Interviewer: The target is the GST C-terminal domain of human elongation factor 1-gamma: TPEAAAQVVQWVSFADSDIVPPASTWVFPTLGIMHHNKQATENAKEEVRRILGLLDAYLKTRTFLVGERVTLADITVVCTLLWLYKQVLEPSFRQAFPNTNRWFLTCINQPQFRAVLGEVKLCEKMAQF

The starting nanobody, numbered sequentially, is: EVQLVESGGGLVQAGGSLRLSCAASGFTSRSYHAGWYRQAPGKQRVVVASINAEGTTQYPDSVKGRFTISRDNAKNTVYLQMNSLKPEDTAVYYCAKVSLYLRLEIHWGQGTQVTVSS

Predicted complex (target, then binder):
């Protein structure tokens, strides 16, 4: 429907504008891609915490971001969160967001995600700088 | 498919300036991050400048105030202006574009030599 299509566009925009900057600021220094700035990393962690909390509240009563099936919204947001989950979101950090975690795991186990991503191993210990 | 070509390197005296360019060709998906890196003989490749999709730049203290990264999205080109060059800036300089879409993708250029003589 037009309403569902508008929601998908909103989530795609949210991922690009709100998730990617703090995700990259936190993850890229752990890979040597970006200079590590301690304050920037701490600010990025707090922004990621806020974002995961927003998603967690939204997903409390929903299986997917838009409607009852996987859409581009889920694909886009999962992809922007992927390297956070692989590199830095250790259990003690991510445990605060059970609905987001359930949703993430549900998505990466769907056929369309598995075909592209293969097996995804979640972070057990936050990557060092 | 995607190719990055660095240019603008060379020999320069201490205190001089160089401007490096990194032109991208081929299909590119969204780029969230671009950077300049250098590798001196026997040393690890290290980042000297980065710019994100929103235009925010970062520099290590060793080059802050002397190096400036910029980009022209219409030309798909990233620049590094290097001023007040020092012998310790001597290295092979590489550009890279990094995408966080689906999987981490890093596209490197071939490198351009910068030599700063005293």

Designer: All structures and binding effects here are computed predictions, not measurements.

Interviewer: The first mutant has phenylalanine in place of His33, which touches target Phe28 and Met34 from CDR1, and glycine in place of CDR3's Tyr101, which has no steady contact. True or false: predicted binding weakens.

Designer: False; it improves slightly, and both mutations stay. Phe33 adds target Ile33, while Gly101 grazes target Cys79 and Leu82. Better hydrophobic packing may help, but either mutation could be responsible.

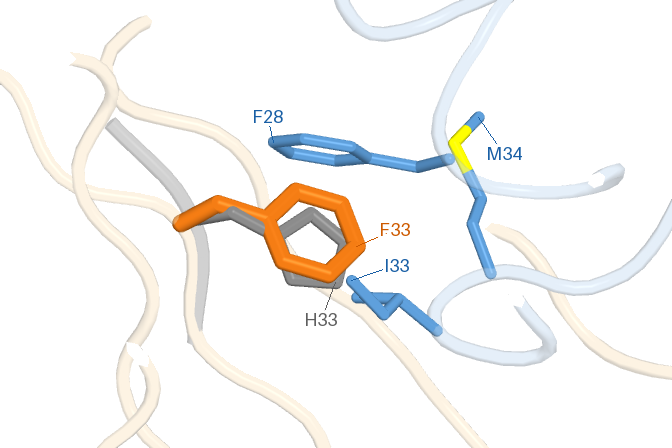
Phenylalanine (orange) in place of His33 (gray), with target Phe28, Ile33 and Met34 (blue). In every panel, a dashed line is a polar contact in that particular model; some don't hold up in repeat predictions, and the text doesn't count them.

Interviewer: Next is tyrosine in place of that Phe33. True or false: against the best design so far, predicted binding changes little.

Designer: True, so Phe33 stays. Tyrosine loses target Ile33 but keeps Phe28 and Met34, which apparently accept either ring.

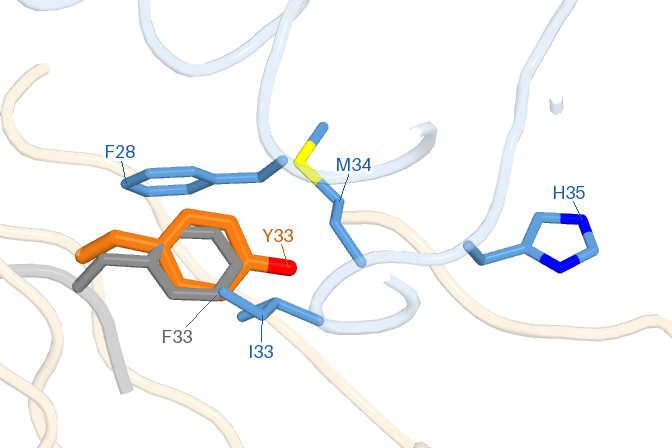
Tyrosine in place of Phe33, with target Phe28, Ile33 and Met34.

Interviewer: CDR3's Leu104 lies against target Phe28 and Trp83. Is glutamate in its place deleterious?

Designer: No, it is predicted to be neutral, and leucine stays. The binder shifts, and glutamate keeps target Trp83, adding a backbone hydrogen bond that may offset lost packing.

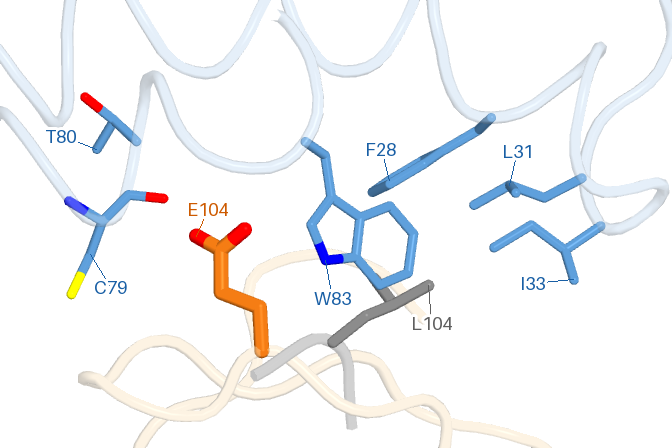
Glutamate in place of Leu104, with target Phe28 and Trp83.

Interviewer: Take histidine in place of CDR3's Leu100, which touches target Phe28, with phenylalanine in place of Leu104. Does the mutant bind less well?

Designer: Slightly less, as modelled, so both are dropped. Phe104 adds target Leu31 and Ile33, but His100 has no steady contact, which may outweigh that gain.

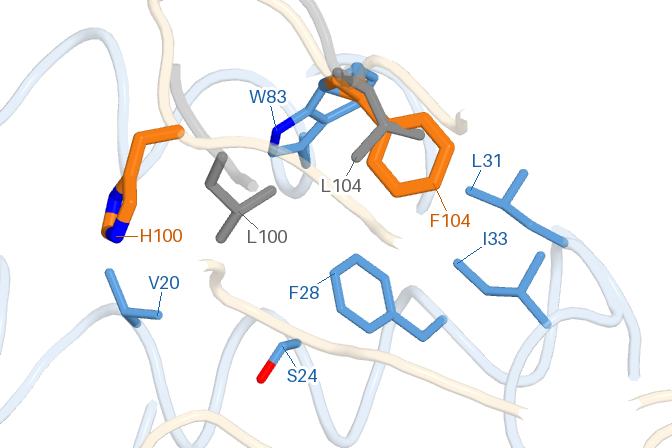
Histidine and phenylalanine in place of Leu100 and Leu104, with target Phe28 and Trp83.

Interviewer: True or false: threonine alone in place of Leu100 makes little predicted difference.

Designer: True; leucine stays. Threonine loses target Phe28, but the binder shifts and its Tyr32 hydrogen-bonds to target Ser24 and the Val20 backbone, perhaps compensating.

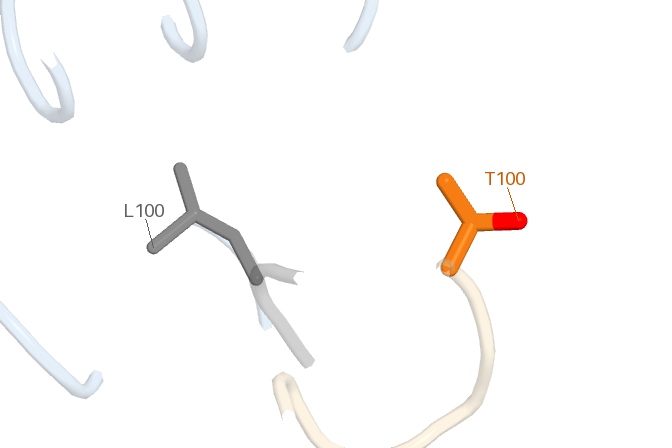
Threonine in place of Leu100, with the old binder laid onto the new pose.

Interviewer: CDR2's Gln58 rests on target Met34. Is asparagine in its place harmful?

Designer: No, it is predicted to be slightly advantageous, and it is kept. The shorter amide hydrogen-bonds to the backbone of target His35, a plausible source of the gain.

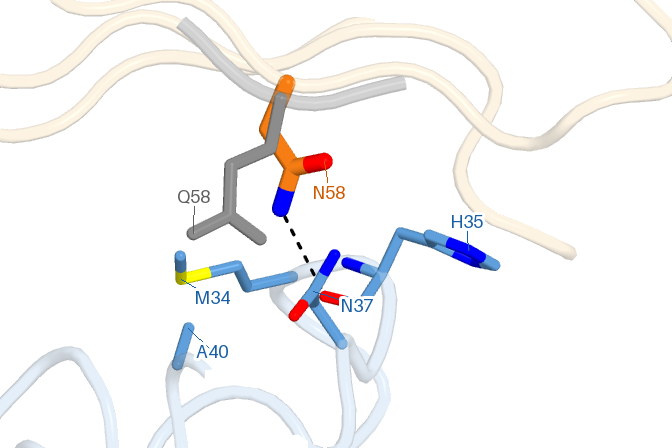
Asparagine in place of Gln58, with target Met34 and His35.

Interviewer: CDR3's Leu102 contacts target Cys79 and Val116. True or false: with serine in its place, predicted binding falls.

Designer: Probably true, so leucine stays. Serine only brushes those residues and their neighbours, and seems too small and polar for this hydrophobic patch.

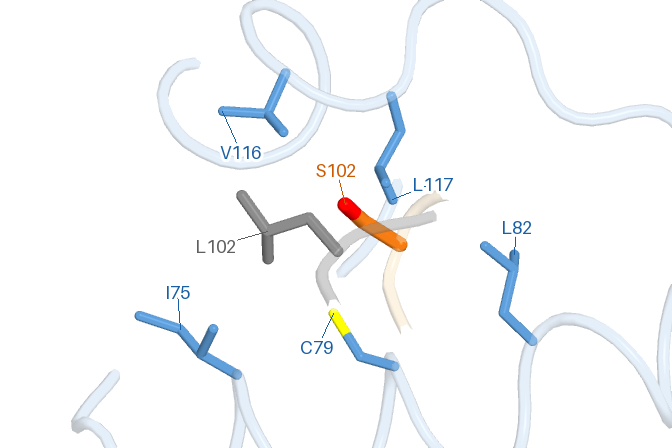
Serine in place of Leu102, with target Cys79 and Val116.

Interviewer: Does tryptophan in place of Leu104, on target Phe28 and Trp83, leave binding much the same?

Designer: Yes, as computed, and it is not kept. The large ring also reaches target Val20, Ala23 and Ser24, but the binder shifts and loses packing elsewhere, possibly cancelling the benefit.

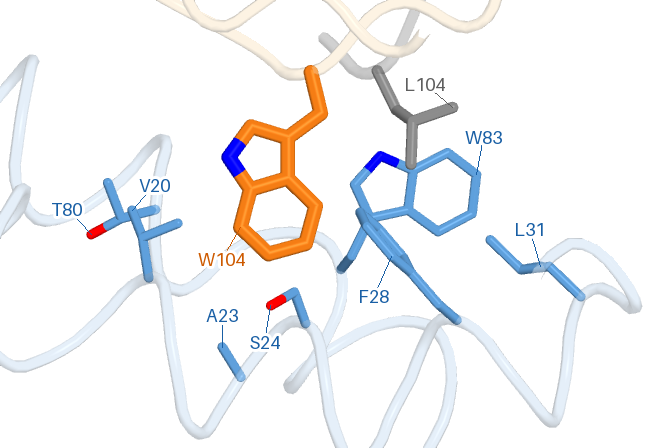
Tryptophan in place of Leu104, with target Val20, Phe28 and Trp83.

Interviewer: Consider glycine in place of Arg103, which grazes target Trp83, with isoleucine in place of Leu104. Is the pair deleterious?

Designer: No, the prediction is neutral; neither is kept. Ile104 adds target Leu31, while the binder's Leu102 loses target Cys79. The arginine side chain seems to contribute little.

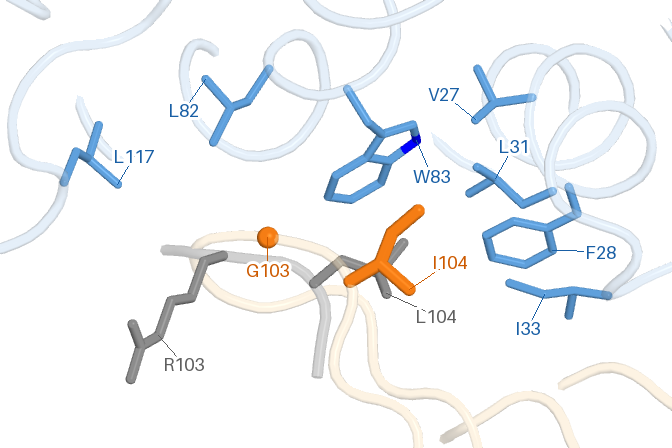
Glycine and isoleucine in place of Arg103 and Leu104, with target Phe28, Leu31 and Trp83.

Interviewer: Now isoleucine in place of Leu104 comes with proline in place of Leu102, on target Cys79 and Val116. True or false: predicted binding suffers.

Designer: False; it holds level, and both leucines stay. Pro102 keeps those contacts, adds target Leu117 and hydrogen-bonds through its backbone to target Trp83. Its nonpolar ring may stand in for leucine.

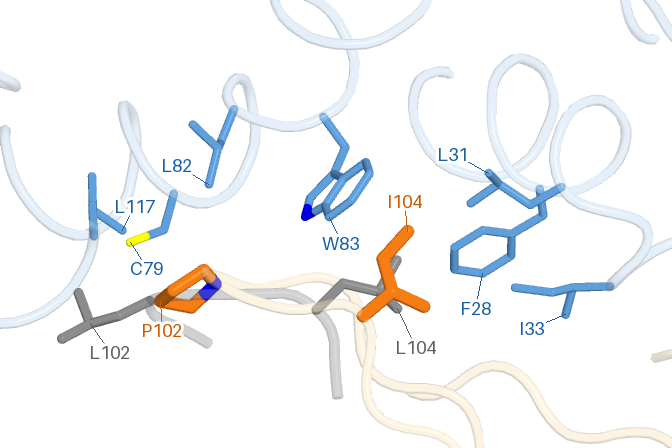
Proline and isoleucine in place of Leu102 and Leu104, with target Cys79, Trp83 and Leu117.

Interviewer: Phe33 touches target Phe28, Ile33 and Met34. True or false: restoring histidine hardly changes predicted binding.

Designer: True, and Phe33 stays. Histidine keeps target Phe28 and Met34, so the extra Ile33 contact looks dispensable and may not explain the first mutant's gain.

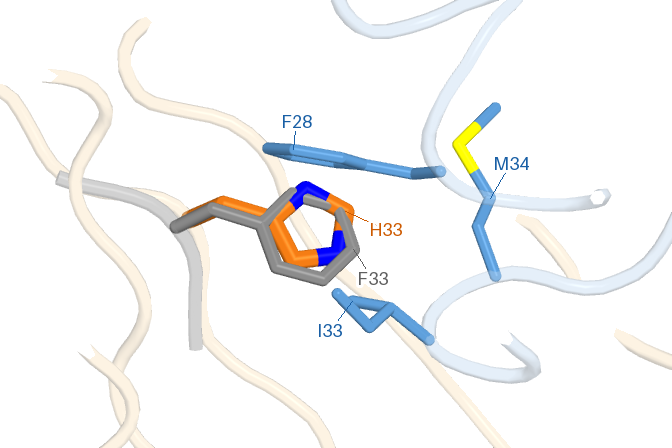
Histidine in place of Phe33, with target Phe28, Ile33 and Met34.

Interviewer: Is tryptophan in place of Leu102, against target Cys79 and Val116, harmful?

Designer: No, it is modelled as neutral; leucine stays. Tryptophan touches the same residues, suggesting that the patch accommodates bulk without rewarding it.

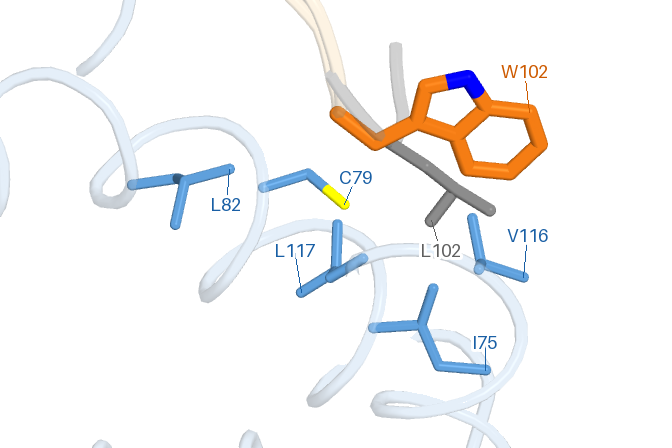
Tryptophan in place of Leu102, with target Cys79 and Val116.

Interviewer: What about isoleucine in place of Leu102, with proline in place of Leu104, on target Phe28 and Trp83? Does binding weaken?

Designer: Yes, it is predicted to, and both are dropped. Ile102 loses target Cys79, and Pro104 trades target Phe28 for Leu82. Lost packing or proline's constrained backbone could be the cause.

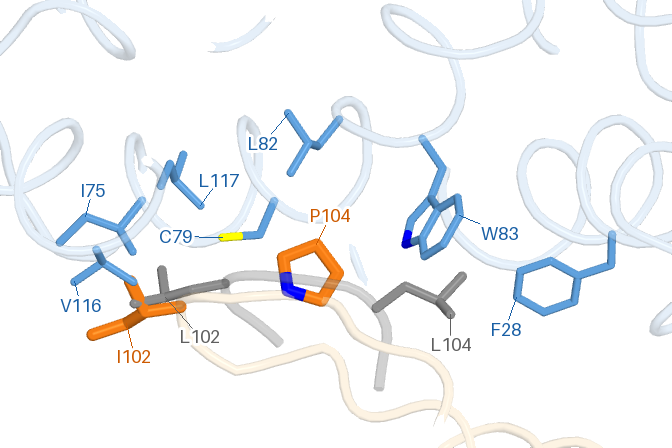
Isoleucine and proline in place of Leu102 and Leu104, with target Phe28, Cys79 and Trp83.

Interviewer: CDR2's Ala53 has no steady target contact. True or false: lysine in its place changes little.

Designer: False; predicted binding improves, and Lys53 is kept. Its long, positive side chain forms a salt bridge with target Asp16, which likely explains the gain.

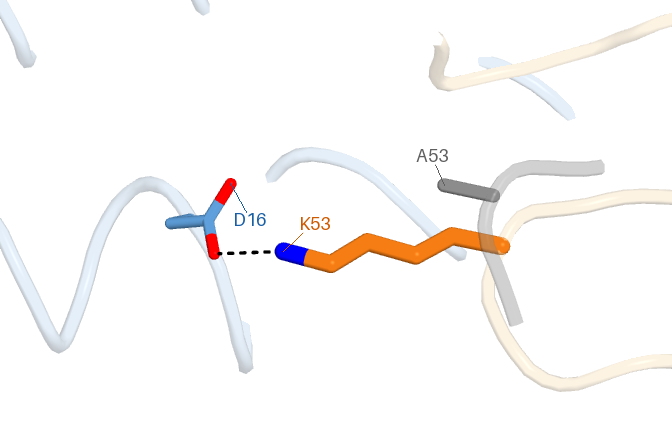
Lysine in place of Ala53, with target Asp16.

Interviewer: Next is arginine in place of neighbouring Glu54, which grazes target Pro21, plus isoleucine in place of Leu104, on target Phe28 and Trp83. Is that deleterious?

Designer: No, the predicted advantage is large, and both are kept. Arg54 forms a salt bridge with target Glu47, hydrogen-bonds to the target's Ser17 backbone and lies against its Pro21. Ile104 retains leucine's contacts, while the binder's Gly101 and Leu102 backbones hydrogen-bond to target Trp83. Reversing the charge plausibly suits this acidic area, though neither mutation is tested alone.

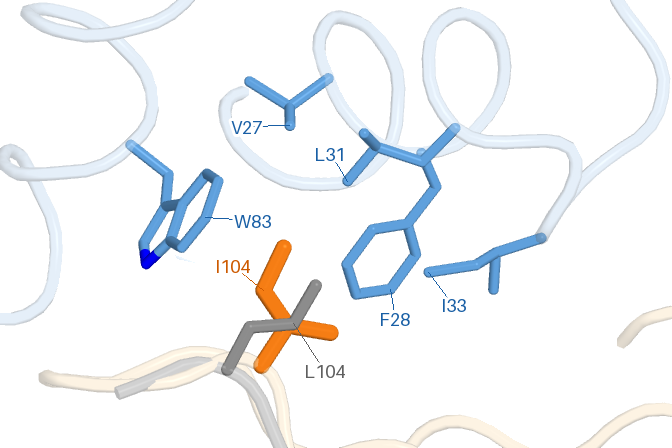
Isoleucine in place of Leu104, with target Phe28 and Trp83.

Interviewer: Take isoleucine in place of CDR1's Ser29, which has no steady contact, and threonine in place of Leu100, now touching target Ala23, Ser24, Phe28 and Trp83. True or false: predicted binding declines.

Designer: False; it about matches the best design so far, which stands. Ile29 finds no steady partner, and Thr100 keeps only target Phe28. The contacts don't explain why this costs so little.

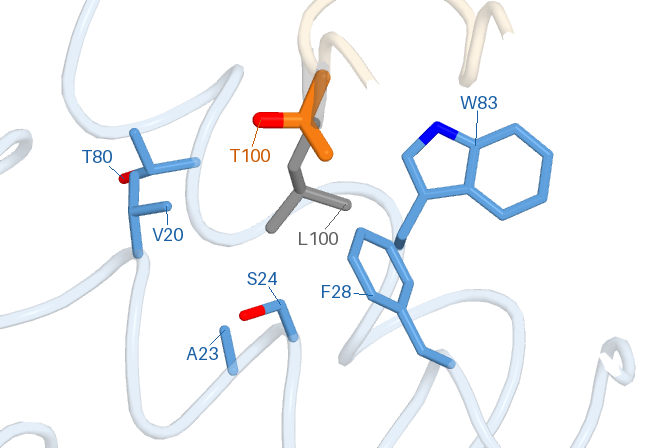
Threonine in place of Leu100, with target Ala23, Ser24, Phe28 and Trp83.

Interviewer: Asn58 now rests on target Met34. True or false: aspartate in its place makes little difference.

Designer: False; predicted binding deteriorates sharply, so asparagine stays. Aspartate hydrogen-bonds to target His35 and Asn37, but the binder's Arg54 loses its salt bridge to target Glu47. The added negative charge may unsettle CDR2's fit.

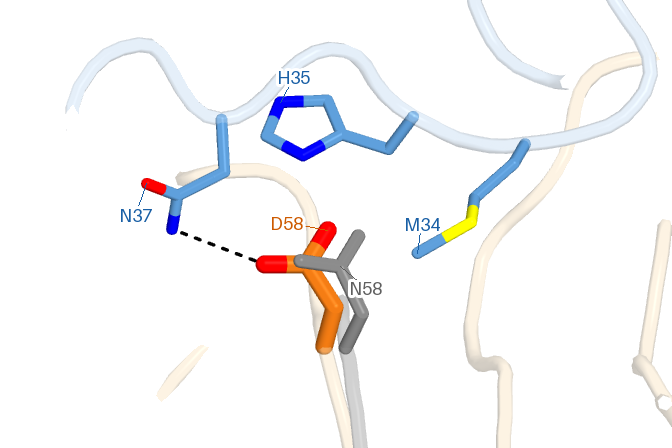
Aspartate in place of Asn58, with target Met34, His35 and Asn37.

Interviewer: Is glutamine in place of Asn58 harmful when paired with methionine in place of Ile104, on target Phe28 and Trp83?

Designer: Yes, the predicted loss is large, and both are dropped. Each position keeps its contacts, but the binder shifts, its Lys53 loses the salt bridge and its Arg54 leaves target Pro21. That displacement may be the cause, and either mutation could drive it.

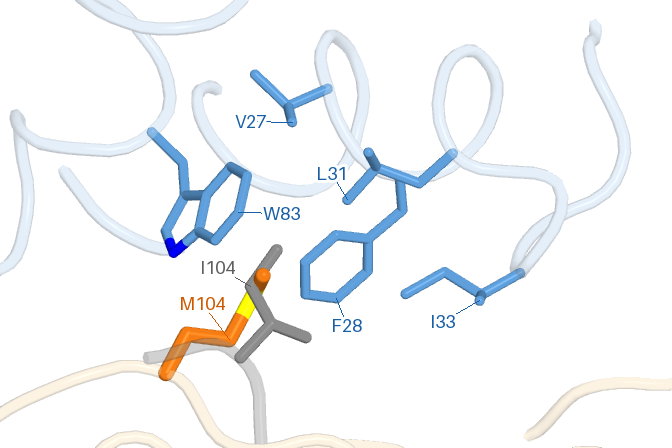
Methionine in place of Ile104, with target Phe28 and Trp83.

Interviewer: Consider asparagine in place of CDR2's Tyr59, which brushes target His35, and phenylalanine in place of CDR3's Ile106, on target Ile33. True or false: predicted binding drops.

Designer: True, steeply; neither is kept. Both retain their contacts, which leaves the drop largely unexplained, though packing lost elsewhere on target Ala23, Ile33 and Met34 may contribute.

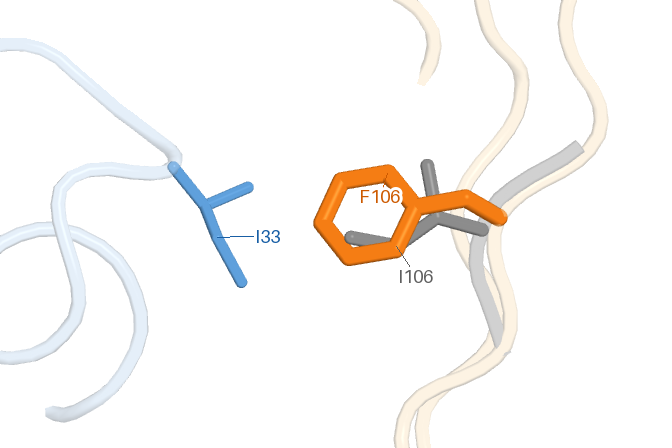
Phenylalanine in place of Ile106, with target Ile33.

Interviewer: Which design is best overall?

Designer: The one carrying Phe33, Lys53, Arg54, Asn58, Gly101 and Ile104. It has a confidently modelled interface and is predicted to bind far better than the start: EVQLVESGGGLVQAGGSLRLSCAASGFTSRSYFAGWYRQAPGKQRVVVASINKRGTTNYPDSVKGRFTISRDNAKNTVYLQMNSLKPEDTAVYYCAKVSLGLRIEIHWGQGTQVTVSS

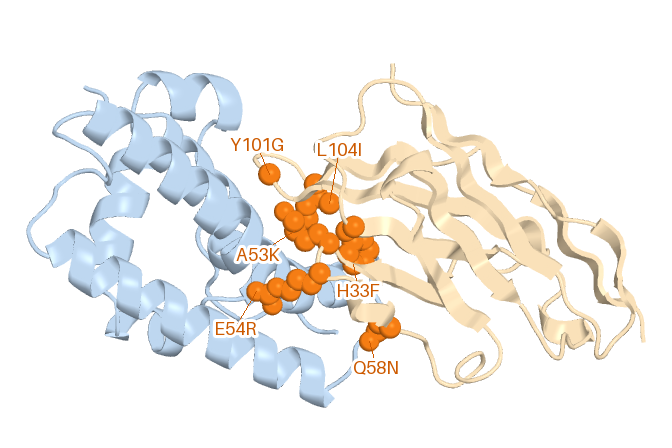
The final complex, with the target pale blue, the binder pale orange and mutated side chains as orange spheres.

Interviewer: What does this target want from a binder?

Designer: The predictions favor positive side chains at binder positions 53 and 54, facing target Asp16 and Glu47, and a short neutral amide at 58. They also favor nonpolar cover for target Phe28, Ile33, Met34 and Trp83, supplied by a ring at binder position 33, framework Tyr37 and Val47, and CDR3's Val98, Leu100, Ile104 and Ile106. Binder position 102 probably needs to stay nonpolar, while 100 and 104 tolerate several replacements, and tryptophan's extra bulk at 102 or 104 brings no gain.

They disfavor aspartate at binder position 58 and probably serine at 102. The pairs to avoid are Gln58 with Met104, Asn59 with Phe106, Ile102 with Pro104 and, mildly, His100 with Phe104.